# Mutating a minibinder against a DUF995 protein

The target was a DUF995 domain-containing protein from Pseudomonadota.

Target sequence: MIRYRHFISFIAAASLSAFMAQGALAQSNGKAMPTNNPRAYLAVSNGTSATLGDTMKLSRTSAHFSLLKGQMILRYSDVWKSGSDTEFGGDVYQVLNADKFFSLNKGKNGFCDKPVRWITIKNSENTLGEGTIRLGMLSIDDWRKYNPNALGACSADSFQLK

Starting minibinder: DIIKLLKELAKSIQEGKPLDPDLISRIIKAITKLIPRVKDPESAKQAQVAKDDFIKSINSPSRFMLRLNQAFNVANRILRDPDLLIPE

Here is the predicted structure of the unmutated complex.
């Protein structure tokens, strides 16, 4: 029930609620999480560099990858509570121009061969070092139906705030 | 056919079947043979990274399906575009 989940998310009333709230806050907080102003990030893995380029400019409303043309237009959707060791989770953004961005780049949008409909961004400082975030890309219609054993997730990338 | 091998492994994972080491080995060999045929340097680099990440993921169940999907996507994109390949 959504009311039950909101209660757990907003009010730290029990140790289980505090534990879940702590995990969600750690993933959604940190100096490297997006702000309203675009900032530059550096790719910190070979896969990210090879498919998205060495740099990204990211805000709460936009993502520009140096290897790709144009930018993704983003709108915040919700928080995806996940463990610190998982590739996906944290703040979820809808890609409003998914089809147009895909077409502009001639189907080359990272490792994804379908329009990217969702970006997930979470603080990864505890696993990847200071100033780092993980950026996930999902091509499925509903991110809440993500199945790690299905072909709907196509990219998991790592960036560090410049 | 690298695309058929990749689809077969993905389906096996989705059905909860044990990983077939022979199928994994054949996929790695197929990607390895594809890479020198790729004349577009950007695509060749992406195929190499996808291969390397797939190999690393064999011991990482949480990442294995993701890396398989990435290998499938890059191989499929390369094989569908004859401008990216050196003619046989």
């Amino acid at each position: 029930m959504i009311r039950y989940r909101h209660f757990i998310s907003f009010i730290a009333a029990a140790s289980l609620s505090a534990f879940m709230a702590q995990g969600a806050l750690a993933q959604s907080n940190g100096k490297a999480m997006p702000t309203n102003n675009p900032r530059a990030y550096l790719a910190v893995s070979n896969g990210t560099s090879a498919t998205l380029g060495d740099t990204m400019k990211l805000s709460r409303t936009s993502a520009h990858f140096s290897l790709l043309k144009g930018q993704m237009i983003l709108r915040y959707s919700d928080v995806w509570k996940s463990g610190s060791d998982t590739e996906f989770g944290g703040d979820v953004y809808q890609v409003l121009n998914a089809d147009k961005f895909f077409s502009l780049n001639k189907g080359k949008n990272g490792f994804c061969d379908k329009p990217v409909r969702w970006i997930t961004i979470k603080n990864s400082e505890n696993t990847l070092g200071e100033g780092t975030i993980r950026l996930g890309m999902l091509s499925i219609d509903d991110w809440r139906k993500y199945n790690p054993n299905a072909l709907g997730a196509c990219s998991a990338d790592s960036f560090q705030l410049k | 056919d690298i695309i058929k091998l990749l689809k077969e492994l993905a389906k096996s994972i989705q059905e909860g079947k044990p990983l077939d080491p022979d199928l994994i080995s054949r996929i790695i060999k197929a990607i390895t043979k594809l890479i020198p045929r790729v004349k577009d340097p950007e695509s060749a680099k992406q195929a190499q990274v996808a291969k390397d990440d797939f190999i690393k993921s064999i011991n990482s169940p949480s990442r294995f399906m993701l890396r398989l999907n990435q290998a499938f996507n890059v191989a499929n994109r390369i094989l569908r575009d004859p401008d990216l390949l050196i003619p046989e």

All structures and binding outcomes here were computed, not measured.

## Helices 3 and 4

The first mutant put aspartate in place of binder Glu42, glutamate in place of Lys45 and Gln70, and glycine in place of Ala50. Glu42 had paired with target Lys108, Lys45 lay against target Ala50, and binder Ala50 grazed target Phe111. Gln70 rested on that ring and hydrogen-bonded to the target's Cys154 backbone. The result was a large predicted loss, with no reliable pose. Added negative charge or a glycine-loosened helix may have contributed.

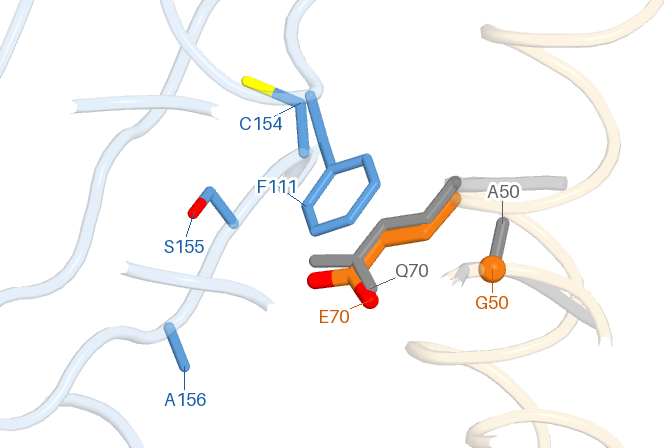
Glutamate at binder 70 and glycine at 50 near target Phe111 and Cys154, with old side chains gray, new ones orange and target residues blue. The close-ups each come from a single predicted structure, whose polar contacts are dashed; the text counts only contacts that most of the models share.

Next came glutamine in place of Arg63, isoleucine in place of Met65, glutamate in place of Asn69 and leucine in place of Arg77. These had, respectively, salt-bridged to target Glu87, covered Pro148 through Leu151, bonded to Ala153's backbone and brushed Gly110. The mutant underperformed badly in silico. Its placement was uncertain, though glutamine could not have kept the salt bridge.

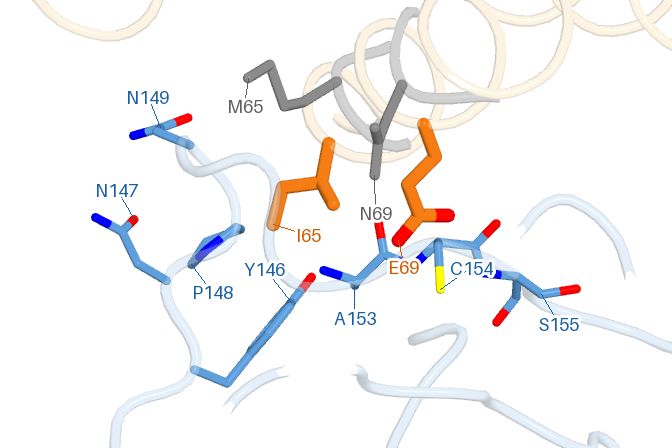
Isoleucine at binder 65 and glutamate at 69, laid onto the earlier pose near target Pro148, Asn149 and Ala153.

Another mutant carried lysine in place of Gln14 and Glu42, leucine in place of Phe72 and serine in place of Asn73. Glu42 had its salt bridge, Asn73 bonded to the target's Phe111 backbone, and Gln14 and Phe72 skimmed target Leu151 and Asp113, respectively. The predicted effect was strongly negative. No dependable complex emerged; repulsion between the new Lys42 and target Lys108 was one possibility.

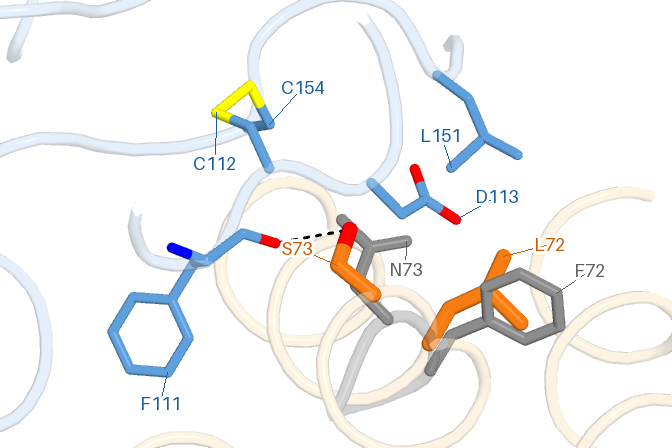
Serine at binder 73 and leucine at 72 near target Phe111 and Asp113.

Then we had valine in place of Ile13, glutamine in place of Ser62, and threonine in place of Asn69 and Asn73. Ile13 had grazed target Asn149, Ser62 had no lasting partner, and both asparagines bonded to target backbone. This was a predicted gain and became the working design. The threonines gave up those bonds, but Val13 settled against target Asn149 and Arg77 bonded to the backbone of target Gly110 and Cys112. Smaller side chains may have let helix 4 reseat.

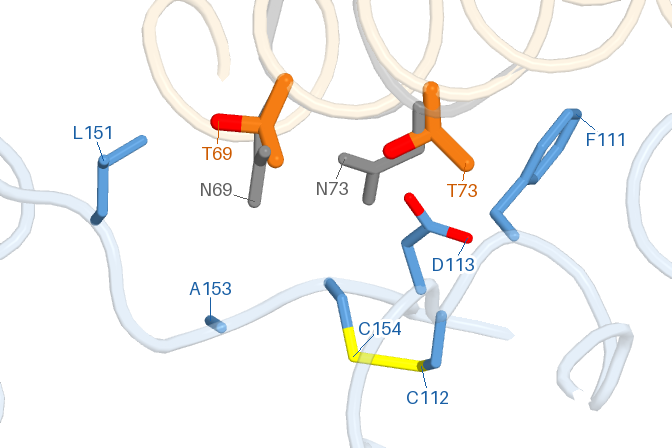
Threonines at binder 69 and 73 near target Leu151, Ala153, Phe111 and Asp113.

## The rim and helix 1

Onto that design went isoleucine in place of Glu42, leucine in place of Lys51 and aspartate in place of Gln62. Only Gln62 was still in steady reach of the target, brushing Ser84 through Thr86. The mutant was expected to be a stronger binder, and all three mutations were kept. Asp62 skimmed target Tyr146 and Pro148, while Arg63 bonded to target Asp85's backbone and Arg67 paired with target Glu87. The benefit was probably indirect, through arginines better placed at this acidic loop.

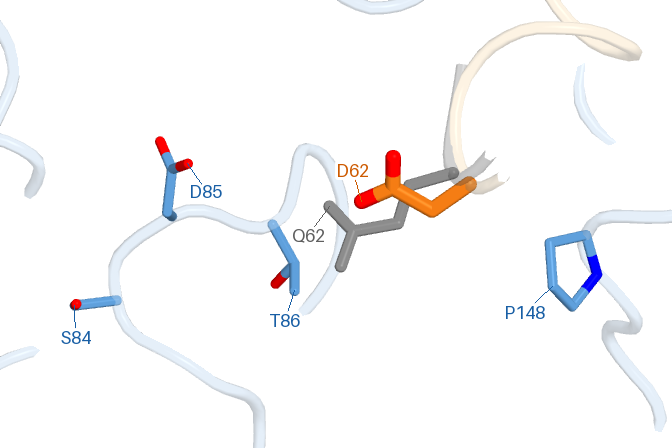
Aspartate at binder 62 near target Asp85, Thr86 and Pro148.

In helix 1, leucine in place of Val13 came with glutamate in place of Gln14. The valine had rested on target Asn149, which the glutamine grazed along with Leu151. The predicted effect was negative. Leu13 lost its contact and Glu14 brushed only Asn149, but neither could be blamed alone.

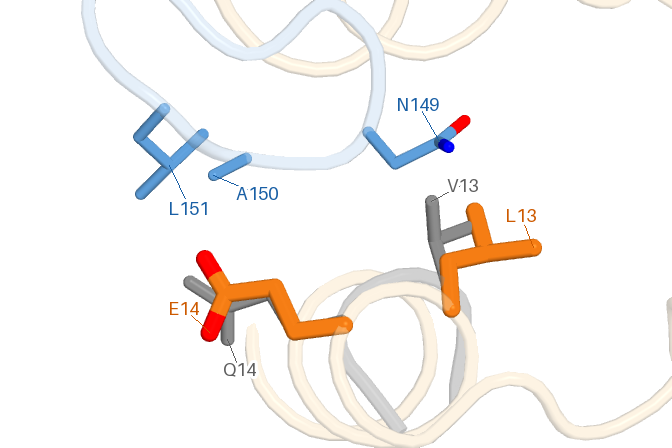
Leucine at binder 13 and glutamate at 14 beside target Asn149 through Leu151.

The following mutant had isoleucine in place of Ala10, which had no steady partner, and alanine in place of Val49, which lay on target Asn46 and Gly47. It outperformed the working design in silico and replaced it. Ile10 just reached target Leu151, and Ala49 kept only Asn46. Such small contact changes did not explain the result.

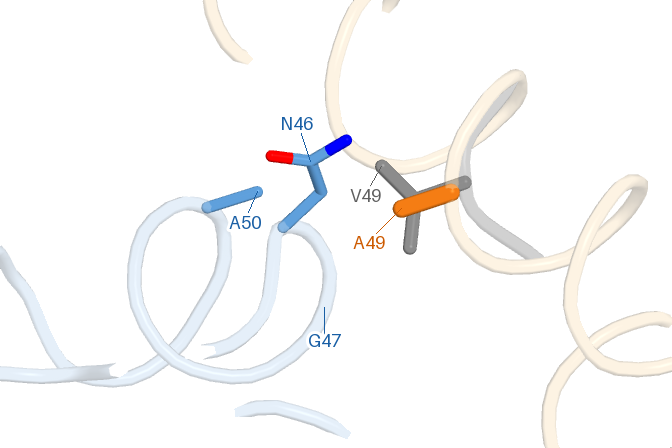
Alanine at binder 49 facing target Asn46 and Gly47.

## The target loops around Gly110 and Asn149

Phenylalanine in place of Val13 joined alanine in place of Lys45 and lysine in place of Arg77. Val13 met target Asn149 and Lys45 grazed target Ala50. Arg77 lay along target Lys108, bonded to Gly110's backbone and paired with Asp113. A much weaker binder was expected. Positions 13 and 45 kept their contacts, whereas Lys77 held none. Charge alone seemed insufficient, perhaps because arginine's broad guanidinium group can bridge several acceptors.

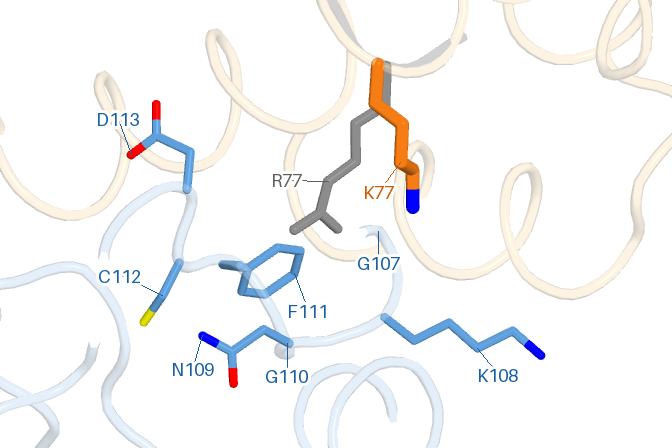
Lysine at binder 77 beside the target loop from Gly107 to Asp113.

Alanine in place of Val13 was then paired with phenylalanine in place of Met65, whose side chain covered target Asn149 through Leu151, next to the valine. The predicted effect was neutral, and the working design stayed. Ala13 lost target Asn149, while Phe65 extended to target Pro148. The loop apparently tolerated a ring, though opposing effects could have cancelled.

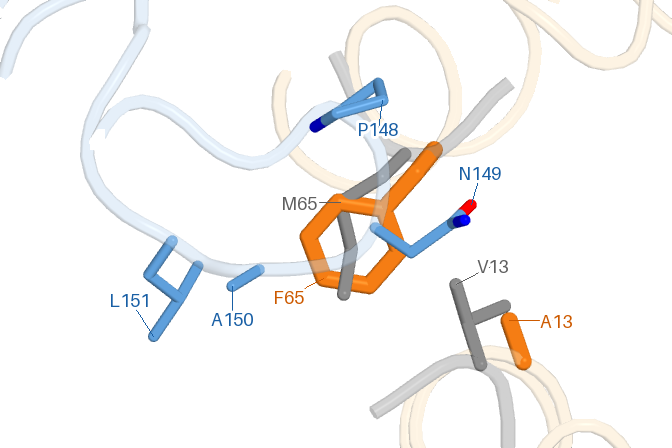
Phenylalanine at binder 65 and alanine at 13 by target Pro148 through Leu151.

## Around target Phe111 and the acidic loop

One mutant combined arginine in place of Gln46, proline in place of Ala50, leucine in place of Pro61 and valine in place of Gln70. The glutamines had bonded to the backbone of target Ala50 and Cys154, respectively; binder Ala50 sat on target Phe111, and Pro61 skimmed target Pro148. The predicted loss was large, and the pose unresolved. Proline probably disrupted helix 3, and valine's side chain cannot hydrogen-bond.

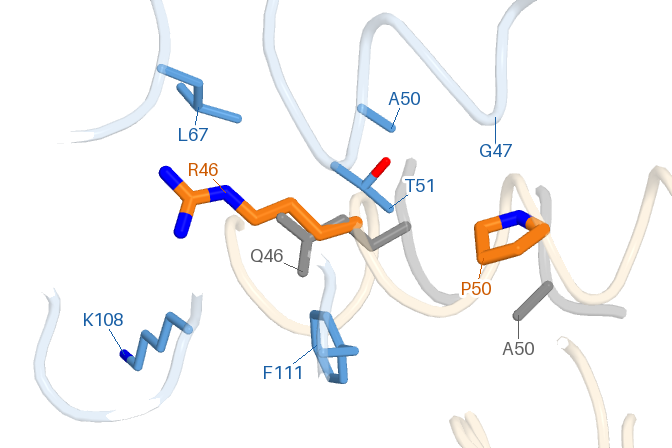
Arginine at binder 46 and proline at 50 near target Ala50, Thr51 and Phe111.

Next were lysine in place of Arg63, valine in place of Leu66 and asparagine in place of Arg67. Arg63 had paired with target Asp85 and Glu87, Arg67 with Glu87, and Leu66 nestled against target Phe88, Cys154 and Ser155. The predicted effect was sharply negative, with no trustworthy pose. Shorter side chains may have missed both the acids and the neighbouring nonpolar surface.

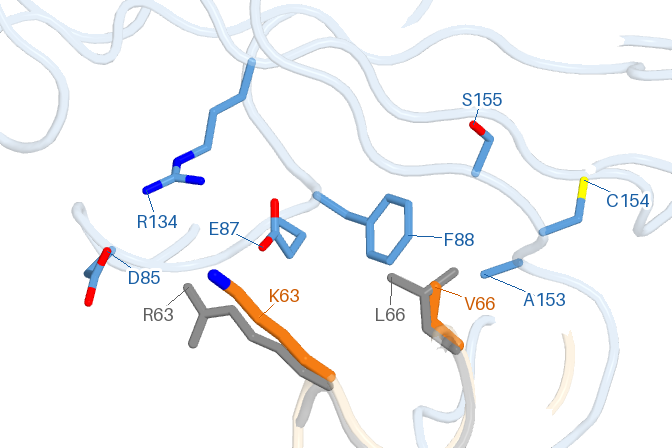
Lysine at binder 63 and valine at 66, laid onto the earlier pose near target Asp85, Glu87 and Phe88.

Leucine in place of Ile10 accompanied valine in place of Arg63, isoleucine in place of Met65 and asparagine in place of Arg77. Ile10 had brushed target Leu151, Met65 covered that loop, and both arginines held salt bridges. This mutant underperformed severely in silico. Those bridges vanished, as did Arg67's, and Ile65 touched only target Asn149. Lost charge pairing and thinner packing probably both mattered.

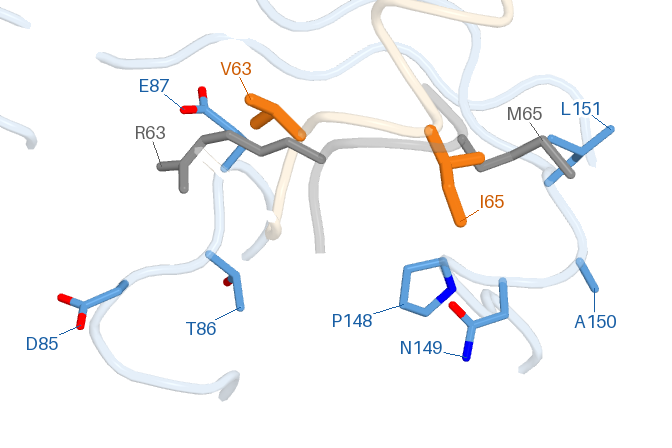
Valine at binder 63 and isoleucine at 65 near target Glu87 and Asn149.

## Helix 3 and the turn into helix 4

Then came leucine in place of Lys45 and Pro61, with serine in place of Ala50. Lys45 and Pro61 had grazed target Ala50 and Pro148, respectively, and binder Ala50 rested on target Phe111. A weaker binder was expected. Those contacts survived, although Ala49 left target Asn46. Losing proline's rigidity or alanine's helix preference could have been the cost.

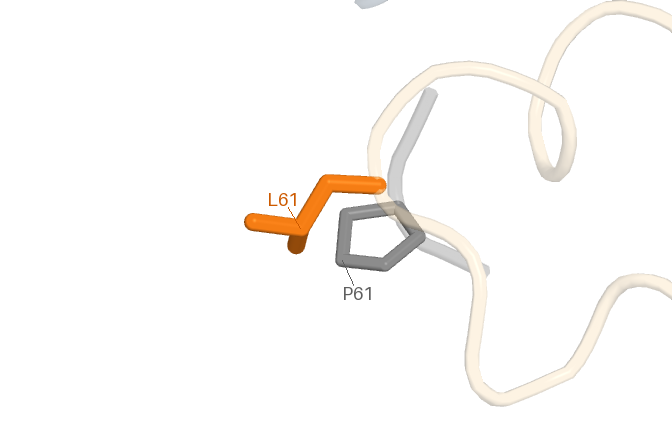
Leucine in place of binder Pro61, with no target residue close enough to draw.

Isoleucine in place of Ala49, which touched target Asn46, came with glutamate in place of Asp62, which skimmed target Thr86, Tyr146 and Pro148. The mutant performed about equally in silico and was not kept. Ile49 added target Gly47, while Arg63 lost its salt bridge to target Asp85. Both mutated positions seemed to have some latitude.

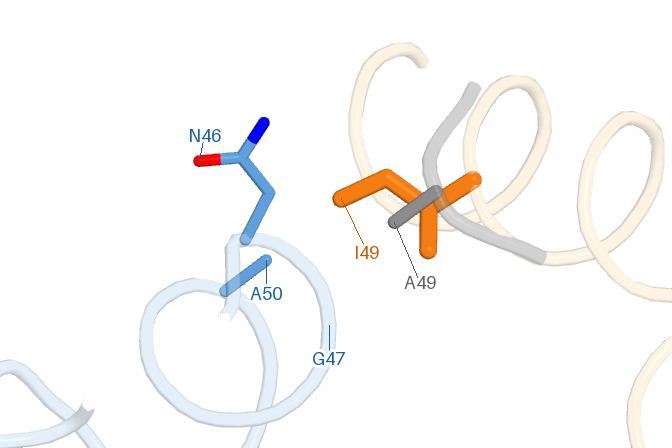
Isoleucine at binder 49 against target Asn46 and Gly47.

Tyrosine in place of Leu66 was combined with leucine in place of Arg67, altering the packing on target Phe88 and the partner of target Glu87. This brought a large predicted loss. Tyr66 spread across more target surface but left Cys154, Leu67 found no partner, and Arg63 lost its pairing with target Asp85. Extra bulk apparently could not replace charge complementarity.

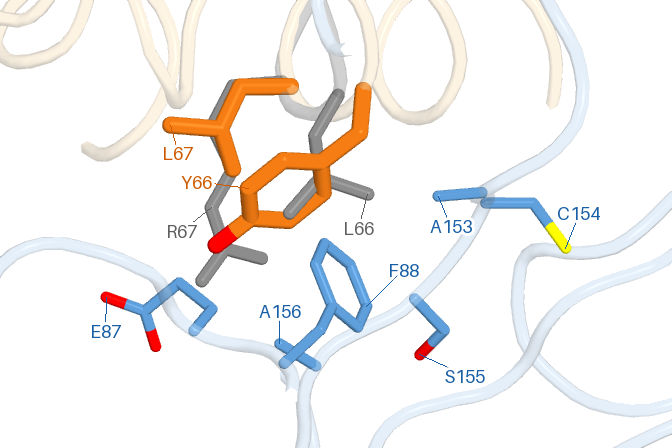
Tyrosine at binder 66 and leucine at 67 near target Glu87, Phe88 and Ser155.

## The whole interface

The best design carried Ile10, Val13, Ile42, Ala49, Leu51, Asp62, Thr69 and Thr73. It had a confidently modelled interface and was expected to be a far stronger binder than the start.

Final sequence: DIIKLLKELIKSVQEGKPLDPDLISRIIKAITKLIPRVKDPISAKQAQAALDDFIKSINSPDRFMLRLTQAFTVANRILRDPDLLIPE

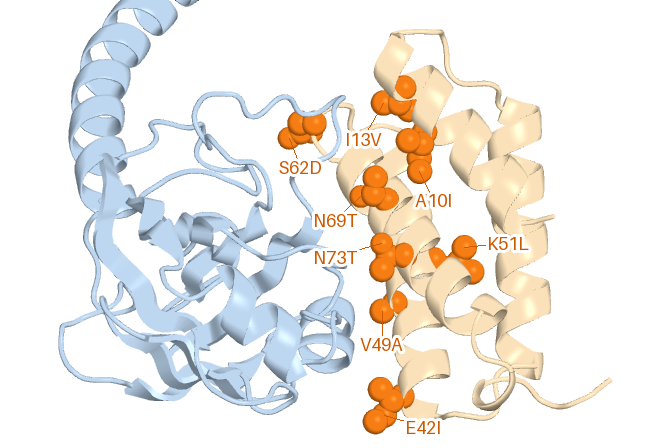
The final complex, with target pale blue, binder pale orange and side chains differing from the start as orange spheres.

Since mutations always came together, preferences at single positions remained inferences. The predictions favored binder arginines at 63 and 67 for the target's acidic Asp85 and Glu87, and at 77 for its Gly110 backbone and Asp113. They favored glutamines at 46 and 70 for backbone hydrogen bonds, leucine at 66 against target Phe88, and methionine or phenylalanine at 65 over the target's Asn149 loop. Compact residues suited binder 13, 69 and 73, and alanine suited 50, against target Phe111. They argued against replacing those arginines, even with lysine, and against isoleucine at 65, valine or tyrosine at 66, and glycine, proline or serine at 50.